User: Which surface of the target does this nanobody cover? The target is a transposase InsH N-terminal domain-containing protein from Sphingomonadaceae.

Target: MEPLYFVMAIMGCGDAGAVCEQARVEPIRYRTALECQAAMPEALARNSDLSFPEITGACQQQGMRMAKAKTRPRG

Starting nanobody: EVQLVESGGGLVQAGGSLRLFCAASGFTVSDDYMAWLRQAPGKRREWVATIAPSGSTYYADSVKDRFTISRDNAKNTVSLQMNSLKPEDTAIYFCARIFPPPGTGGLSWYLYWGQGTQVTVSS

Model: It covers a helical face from Q37 to A45, the loop around S48 and D49, and a strand from E54 to C59. The binder's CDR3 loop pairs with that strand through backbone hydrogen bonds and sets side chains against the helix, while CDR1 and the framework add contacts with the helix or loop. Numbering is sequential along each chain, without an antibody scheme. All structures and binding changes here are computed, not measured.

User: How does W109E in the binder change affinity for the target?

Model: It probably lowers it sharply, so the starting design remains the parent, the best so far and the basis for the next substitution. W109 in CDR3 rests against target M40 and P41, and its backbone bonds to G57. Glutamate likely puts charge on a nonpolar patch, and the design has no reliable modelled placement.

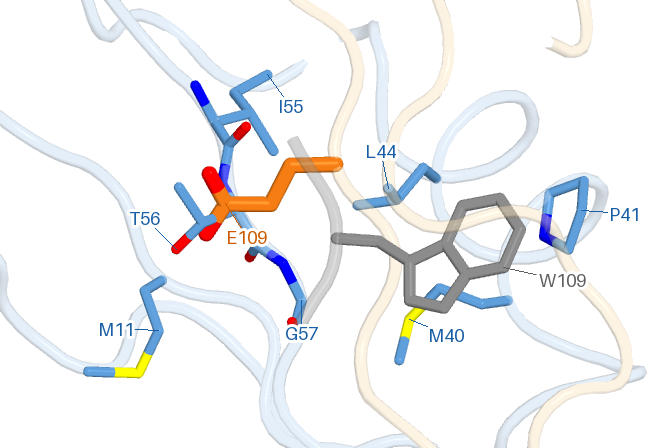
W109E laid onto the parent's pose, with the old side chain gray, the new one orange, and target residues including M40, P41 and G57 blue. Throughout, dashed lines are the polar contacts of just the one model drawn; the description keeps to bonds found in a majority of the models.

User: Would you expect G106T to help this binder engage the target?

Model: No, it should hinder engagement. G106 in CDR3 only grazes target Q37, and with threonine the binding geometry is uncertain. The loop may need glycine's flexibility.

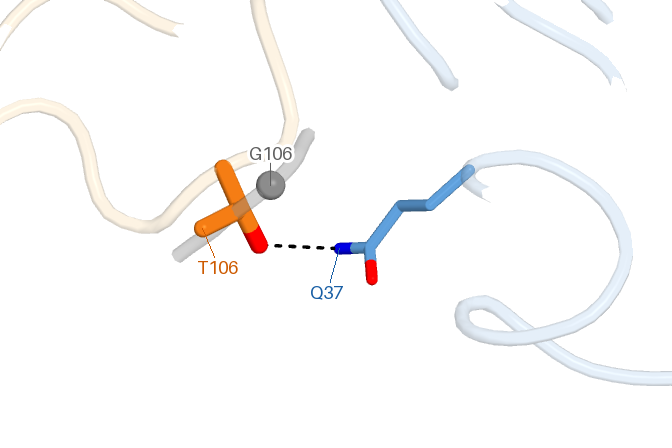
G106T beside target Q37.

User: Is I98F neutral as far as binding goes?

Model: No, it's predicted to be detrimental. I98, at the start of CDR3, contacts target P41 and L44. Phenylalanine is also hydrophobic but may be too bulky, though there is no dependable structure to show a clash.

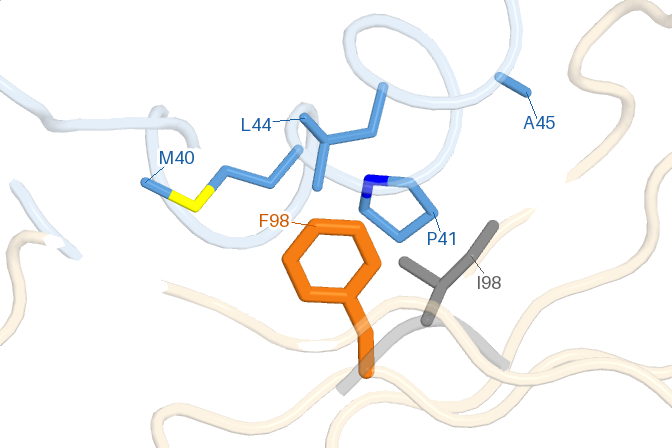
I98F near target P41 and L44.

User: What does G106Y do to affinity?

Model: It probably lowers it. Glycine's light touch on target Q37 gives way to an uncertain arrangement. Two quite different side chains both set the design back, which suggests a constraint on space or backbone shape.

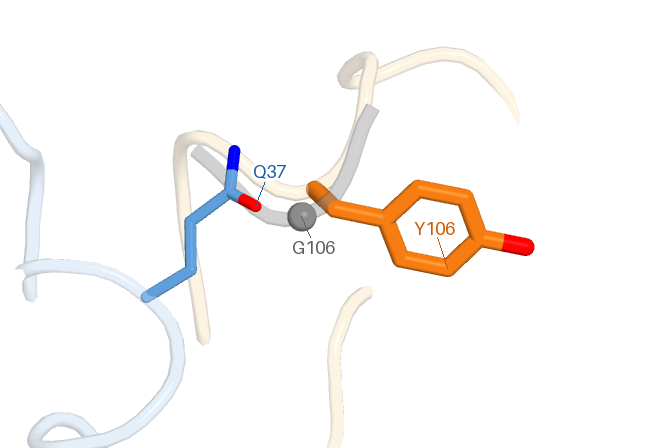
G106Y next to target Q37.

User: Should I98Y help engagement?

Model: No, it's expected to hinder it severely. Isoleucine's fit against target P41 and L44 has no clear replacement. Tyrosine may share phenylalanine's size problem while adding a hydroxyl that is costly to bury.

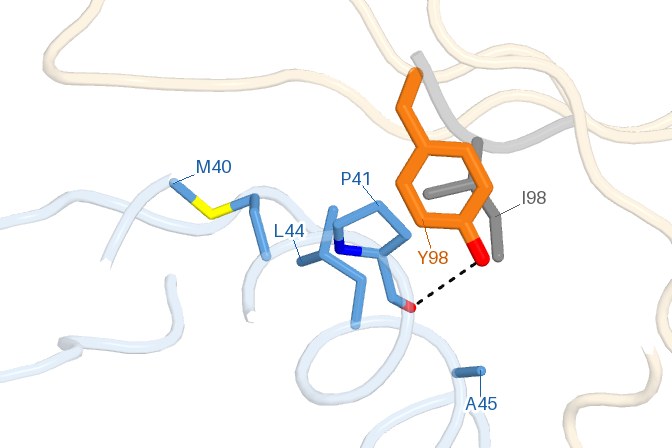
I98Y with target M40, P41, L44 and A45.

User: Is L111Q a neutral change?

Model: No, it's predicted to be highly detrimental. L111 in CDR3 nestles among target L44, S48 and I55, and pairs with the I55 backbone. The glutamine design cannot be placed with confidence, plausibly because an amide suits this largely hydrophobic site poorly.

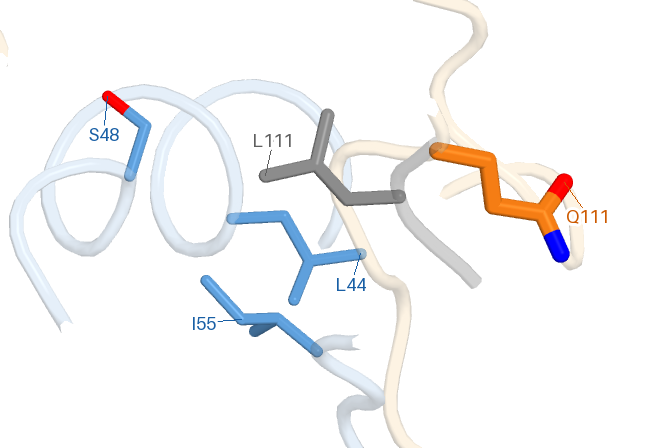
L111Q laid onto the parent's pose, with target L44, S48 and I55.

User: How does L107T change affinity?

Model: It probably lowers it. L107 in CDR3 lies against target Q37 and makes a backbone hydrogen bond with C59. Threonine's contacts are uncertain, but a shorter, more polar side chain may cover this spot less well.

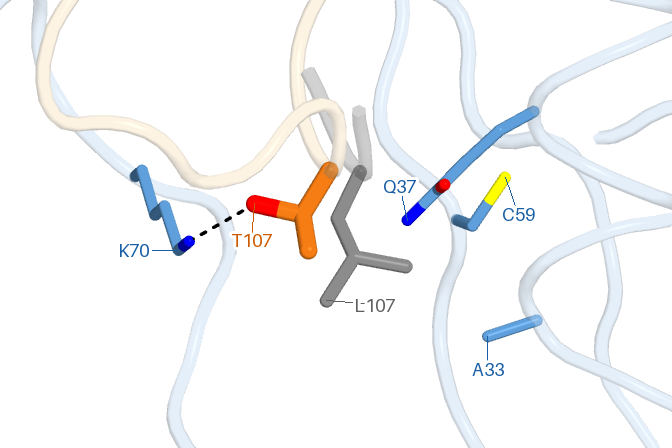
L107T near target A33, Q37 and C59.

User: Would you expect Y110F to help?

Model: No, predicted engagement is about the same. Either ring at this CDR3 position lies on target T56, so the hydroxyl seems dispensable. The parent keeps tyrosine.

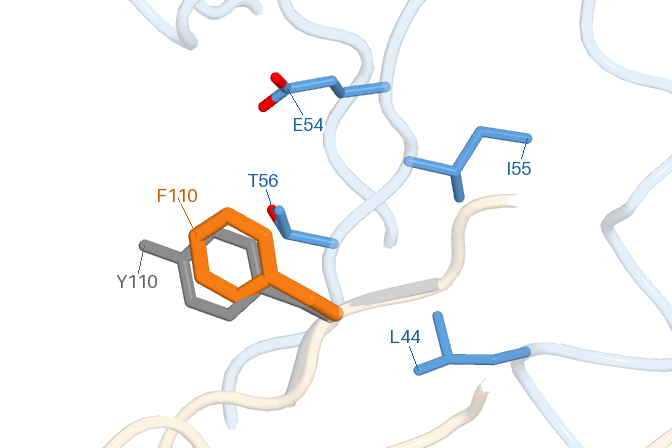
Y110F beside target E54, I55 and T56.

User: Is L111M neutral for binding?

Model: No, it's predicted to be beneficial, and this design becomes the parent. Methionine keeps the contacts with target L44, S48 and I55, including the backbone bond, and also reaches A45. Its flexible, unbranched chain may fill the site better. Elsewhere, binder R44 loses a hydrogen bond to the target's D49 backbone.

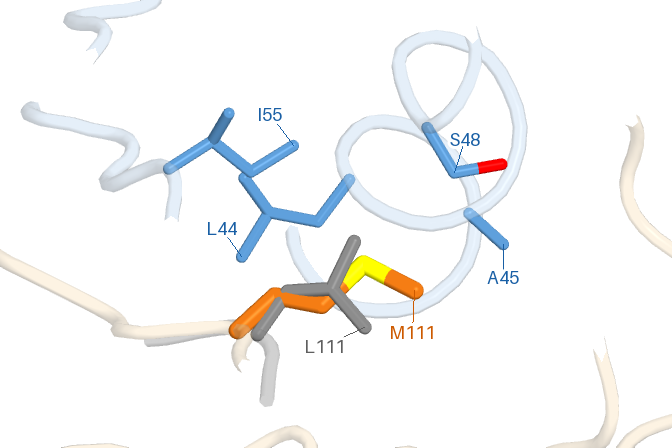
L111M among target L44, A45, S48 and I55.

User: How does M111I affect affinity?

Model: It probably lowers it, so methionine stays. Isoleucine retains target L44 and I55 and the backbone bond but loses A45 and S48, perhaps because it is shorter and branches near the backbone. Binder I98 picks up target A45, while binder W113 loses touch with target P53.

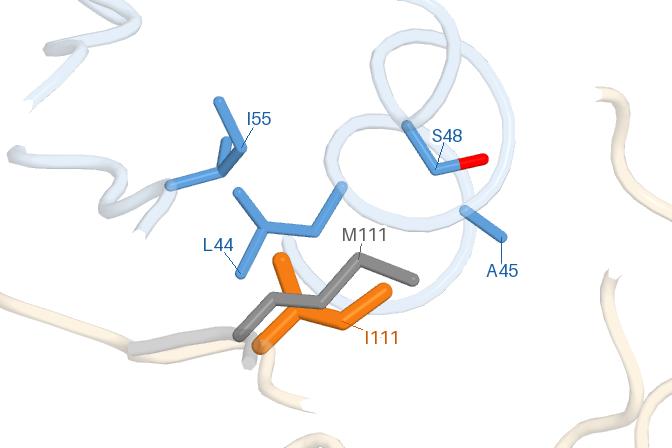
M111I with target L44, A45, S48 and I55.

User: Would Y33L help the binder engage?

Model: No, it should hinder engagement greatly. Y33 in CDR1 sits against target P41, and with leucine no convincing complex emerges. Aromatic faces stack well on proline, which leucine may be unable to imitate.

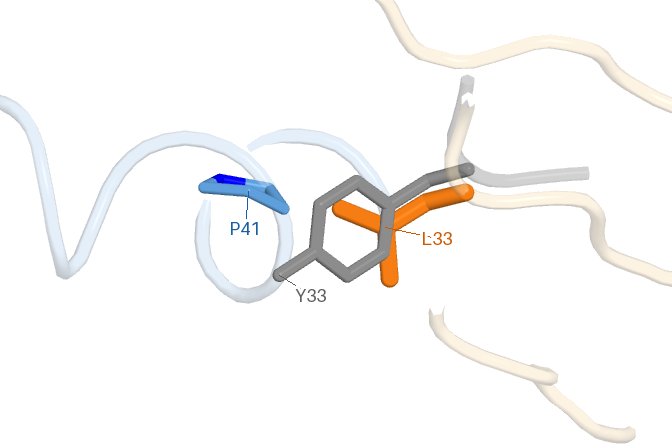
Y33L beside target P41.

User: Is Y33W a neutral substitution?

Model: Yes, it's predicted to be roughly neutral. Tryptophan preserves the contact with target P41, consistent with a preference for an aromatic ring. The parent retains Y33.

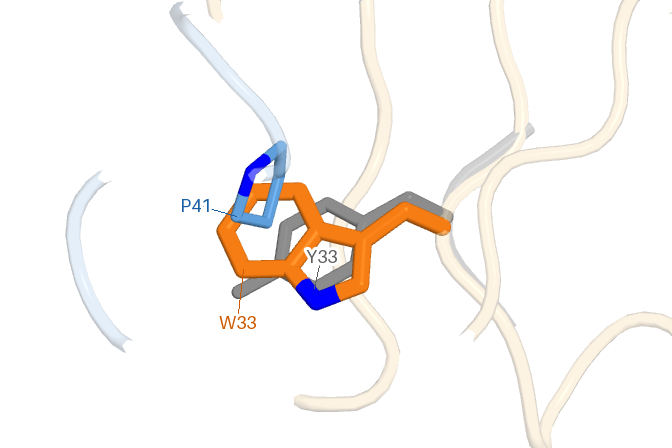
Y33W next to target P41.

User: How does W109S change affinity?

Model: It probably lowers it. Serine is presumably too small to cover target M40 and P41 as tryptophan does, and the binder's position becomes uncertain.

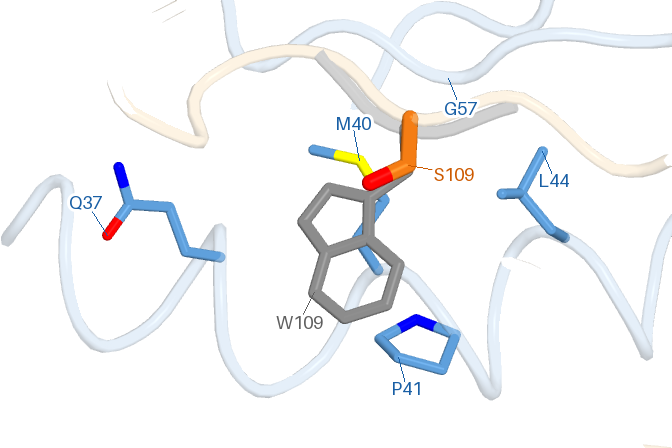
W109S near target M40, P41 and G57.

User: Would you expect W109Q to help?

Model: No, it should hinder engagement badly. No trustworthy arrangement replaces tryptophan's packing against target M40 and P41. Glutamine is uncharged, so charge alone is unlikely to explain the glutamate result.

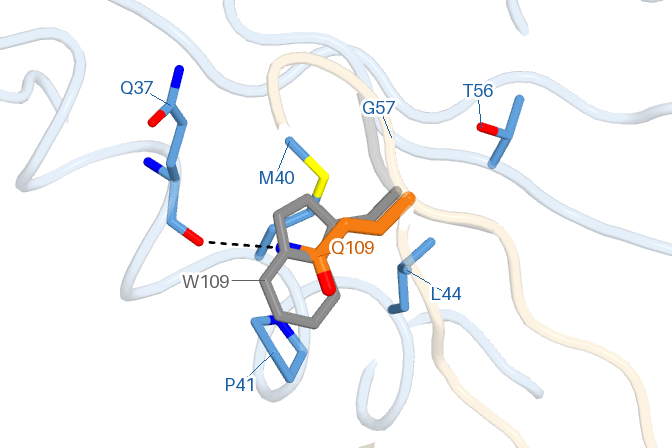
W109Q with target Q37, M40, P41 and G57.

User: Is W109I neutral as far as binding goes?

Model: No, it's predicted to be very detrimental. Isoleucine yields no reliable fit over target M40 and P41 either. Hydrophobicity alone seems insufficient, which points to tryptophan's broad, flat ring.

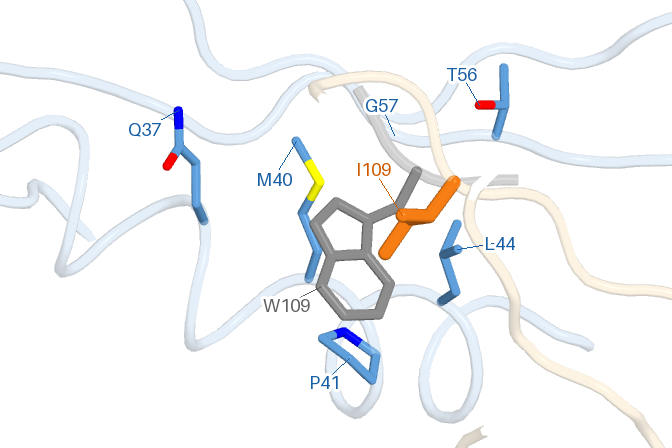
W109I near target M40, P41 and L44.

User: What does L107Y do to affinity?

Model: It probably leaves it about unchanged. The side chain trades target Q37 for A33, while the backbone bond to C59 persists. One contact may offset the other, and the parent keeps leucine.

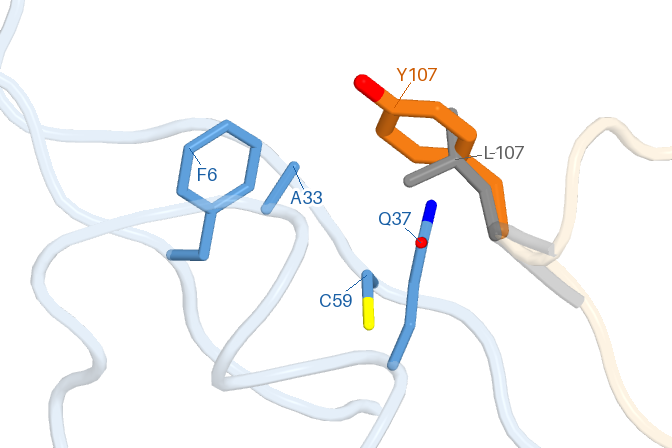
L107Y with target F6, A33, Q37 and C59.

User: Should W109N help engagement?

Model: No, it's expected to hinder it greatly. The binding geometry is unresolved, and a short polar amide likely cannot replace the ring that covers target M40 and P41. The contacts don't explain why serine costs less than the other replacements.

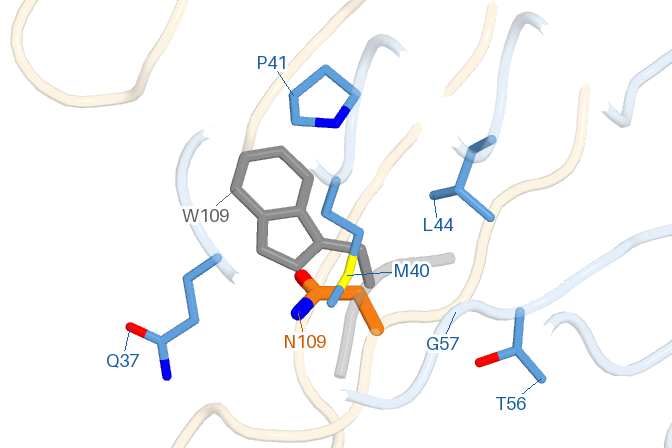
W109N beside target M40, P41 and G57.

User: Is M111S a neutral change?

Model: No, it's predicted to be strongly detrimental. Methionine spans target L44, A45, S48 and I55, whereas the serine design has no dependable placement. As with glutamine, the likely cost is lost hydrophobic packing.

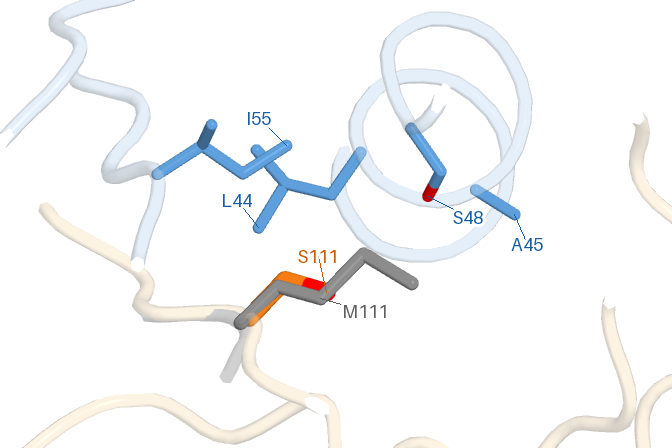
M111S among target L44, A45, S48 and I55.

User: How does Y110S change affinity?

Model: It probably raises it greatly, and this design becomes the parent. Tyrosine rests on target T56, while serine only brushes L44, E54, I55 and T56. Nearby, binder S108 gains a hydrogen bond to the target's G57 backbone. Removing the ring, which phenylalanine retains, may let CDR3 settle better along the strand.

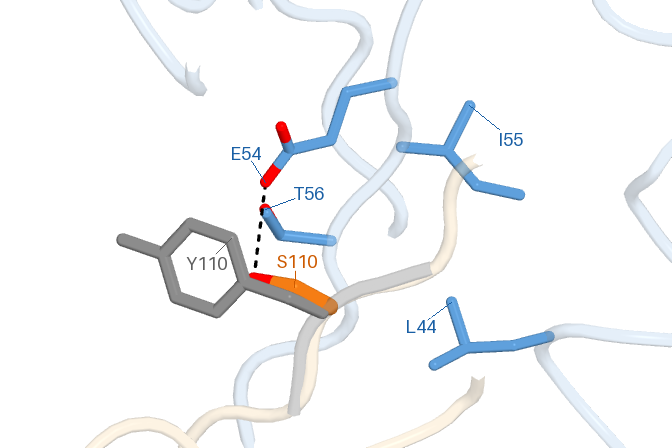
Y110S near target L44, E54, I55 and T56.

User: Which design is best overall?

Model: L111M+Y110S, which is predicted to bind far better than the start, with moderate confidence in its modelled interface.

Its sequence: EVQLVESGGGLVQAGGSLRLFCAASGFTVSDDYMAWLRQAPGKRREWVATIAPSGSTYYADSVKDRFTISRDNAKNTVSLQMNSLKPEDTAIYFCARIFPPPGTGGLSWSMYWGQGTQVTVSS

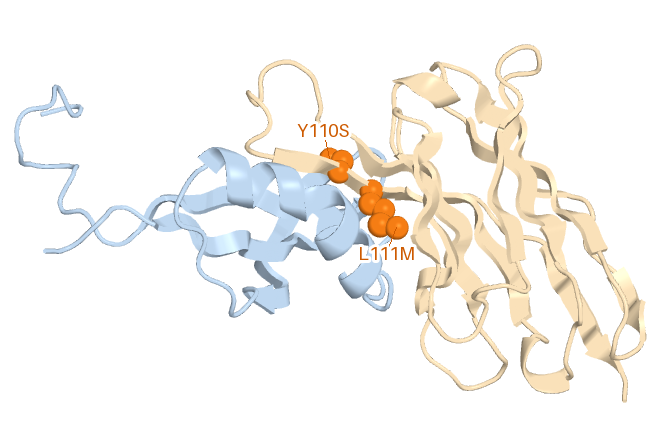
The whole L111M+Y110S complex, with the target pale blue, the binder pale orange and the substituted side chains as orange spheres.

User: What does this target want from a binder?

Model: The predictions favor a CDR3 whose backbone at 107, 109 and 111 pairs with target C59, G57 and I55, while nonpolar side chains cover the helix. That means tryptophan at 109 over target M40 and P41, and methionine at 111, ahead of leucine or isoleucine, among target L44, A45, S48 and I55. Between them, at 110, they favor a small serine over a ring.

They also favor an aromatic residue at binder position 33, isoleucine at 98, glycine at 106, and leucine or tyrosine at 107. In the framework, R44 forms a salt bridge with target D49 and R45 bonds to the backbone of target S48 and L50, though no substitution tests their importance.

The changes to avoid, by these predictions, are smaller or polar replacements for W109, polar residues at 111, aromatic rings at 98, added bulk at 106, threonine at 107 and leucine at 33.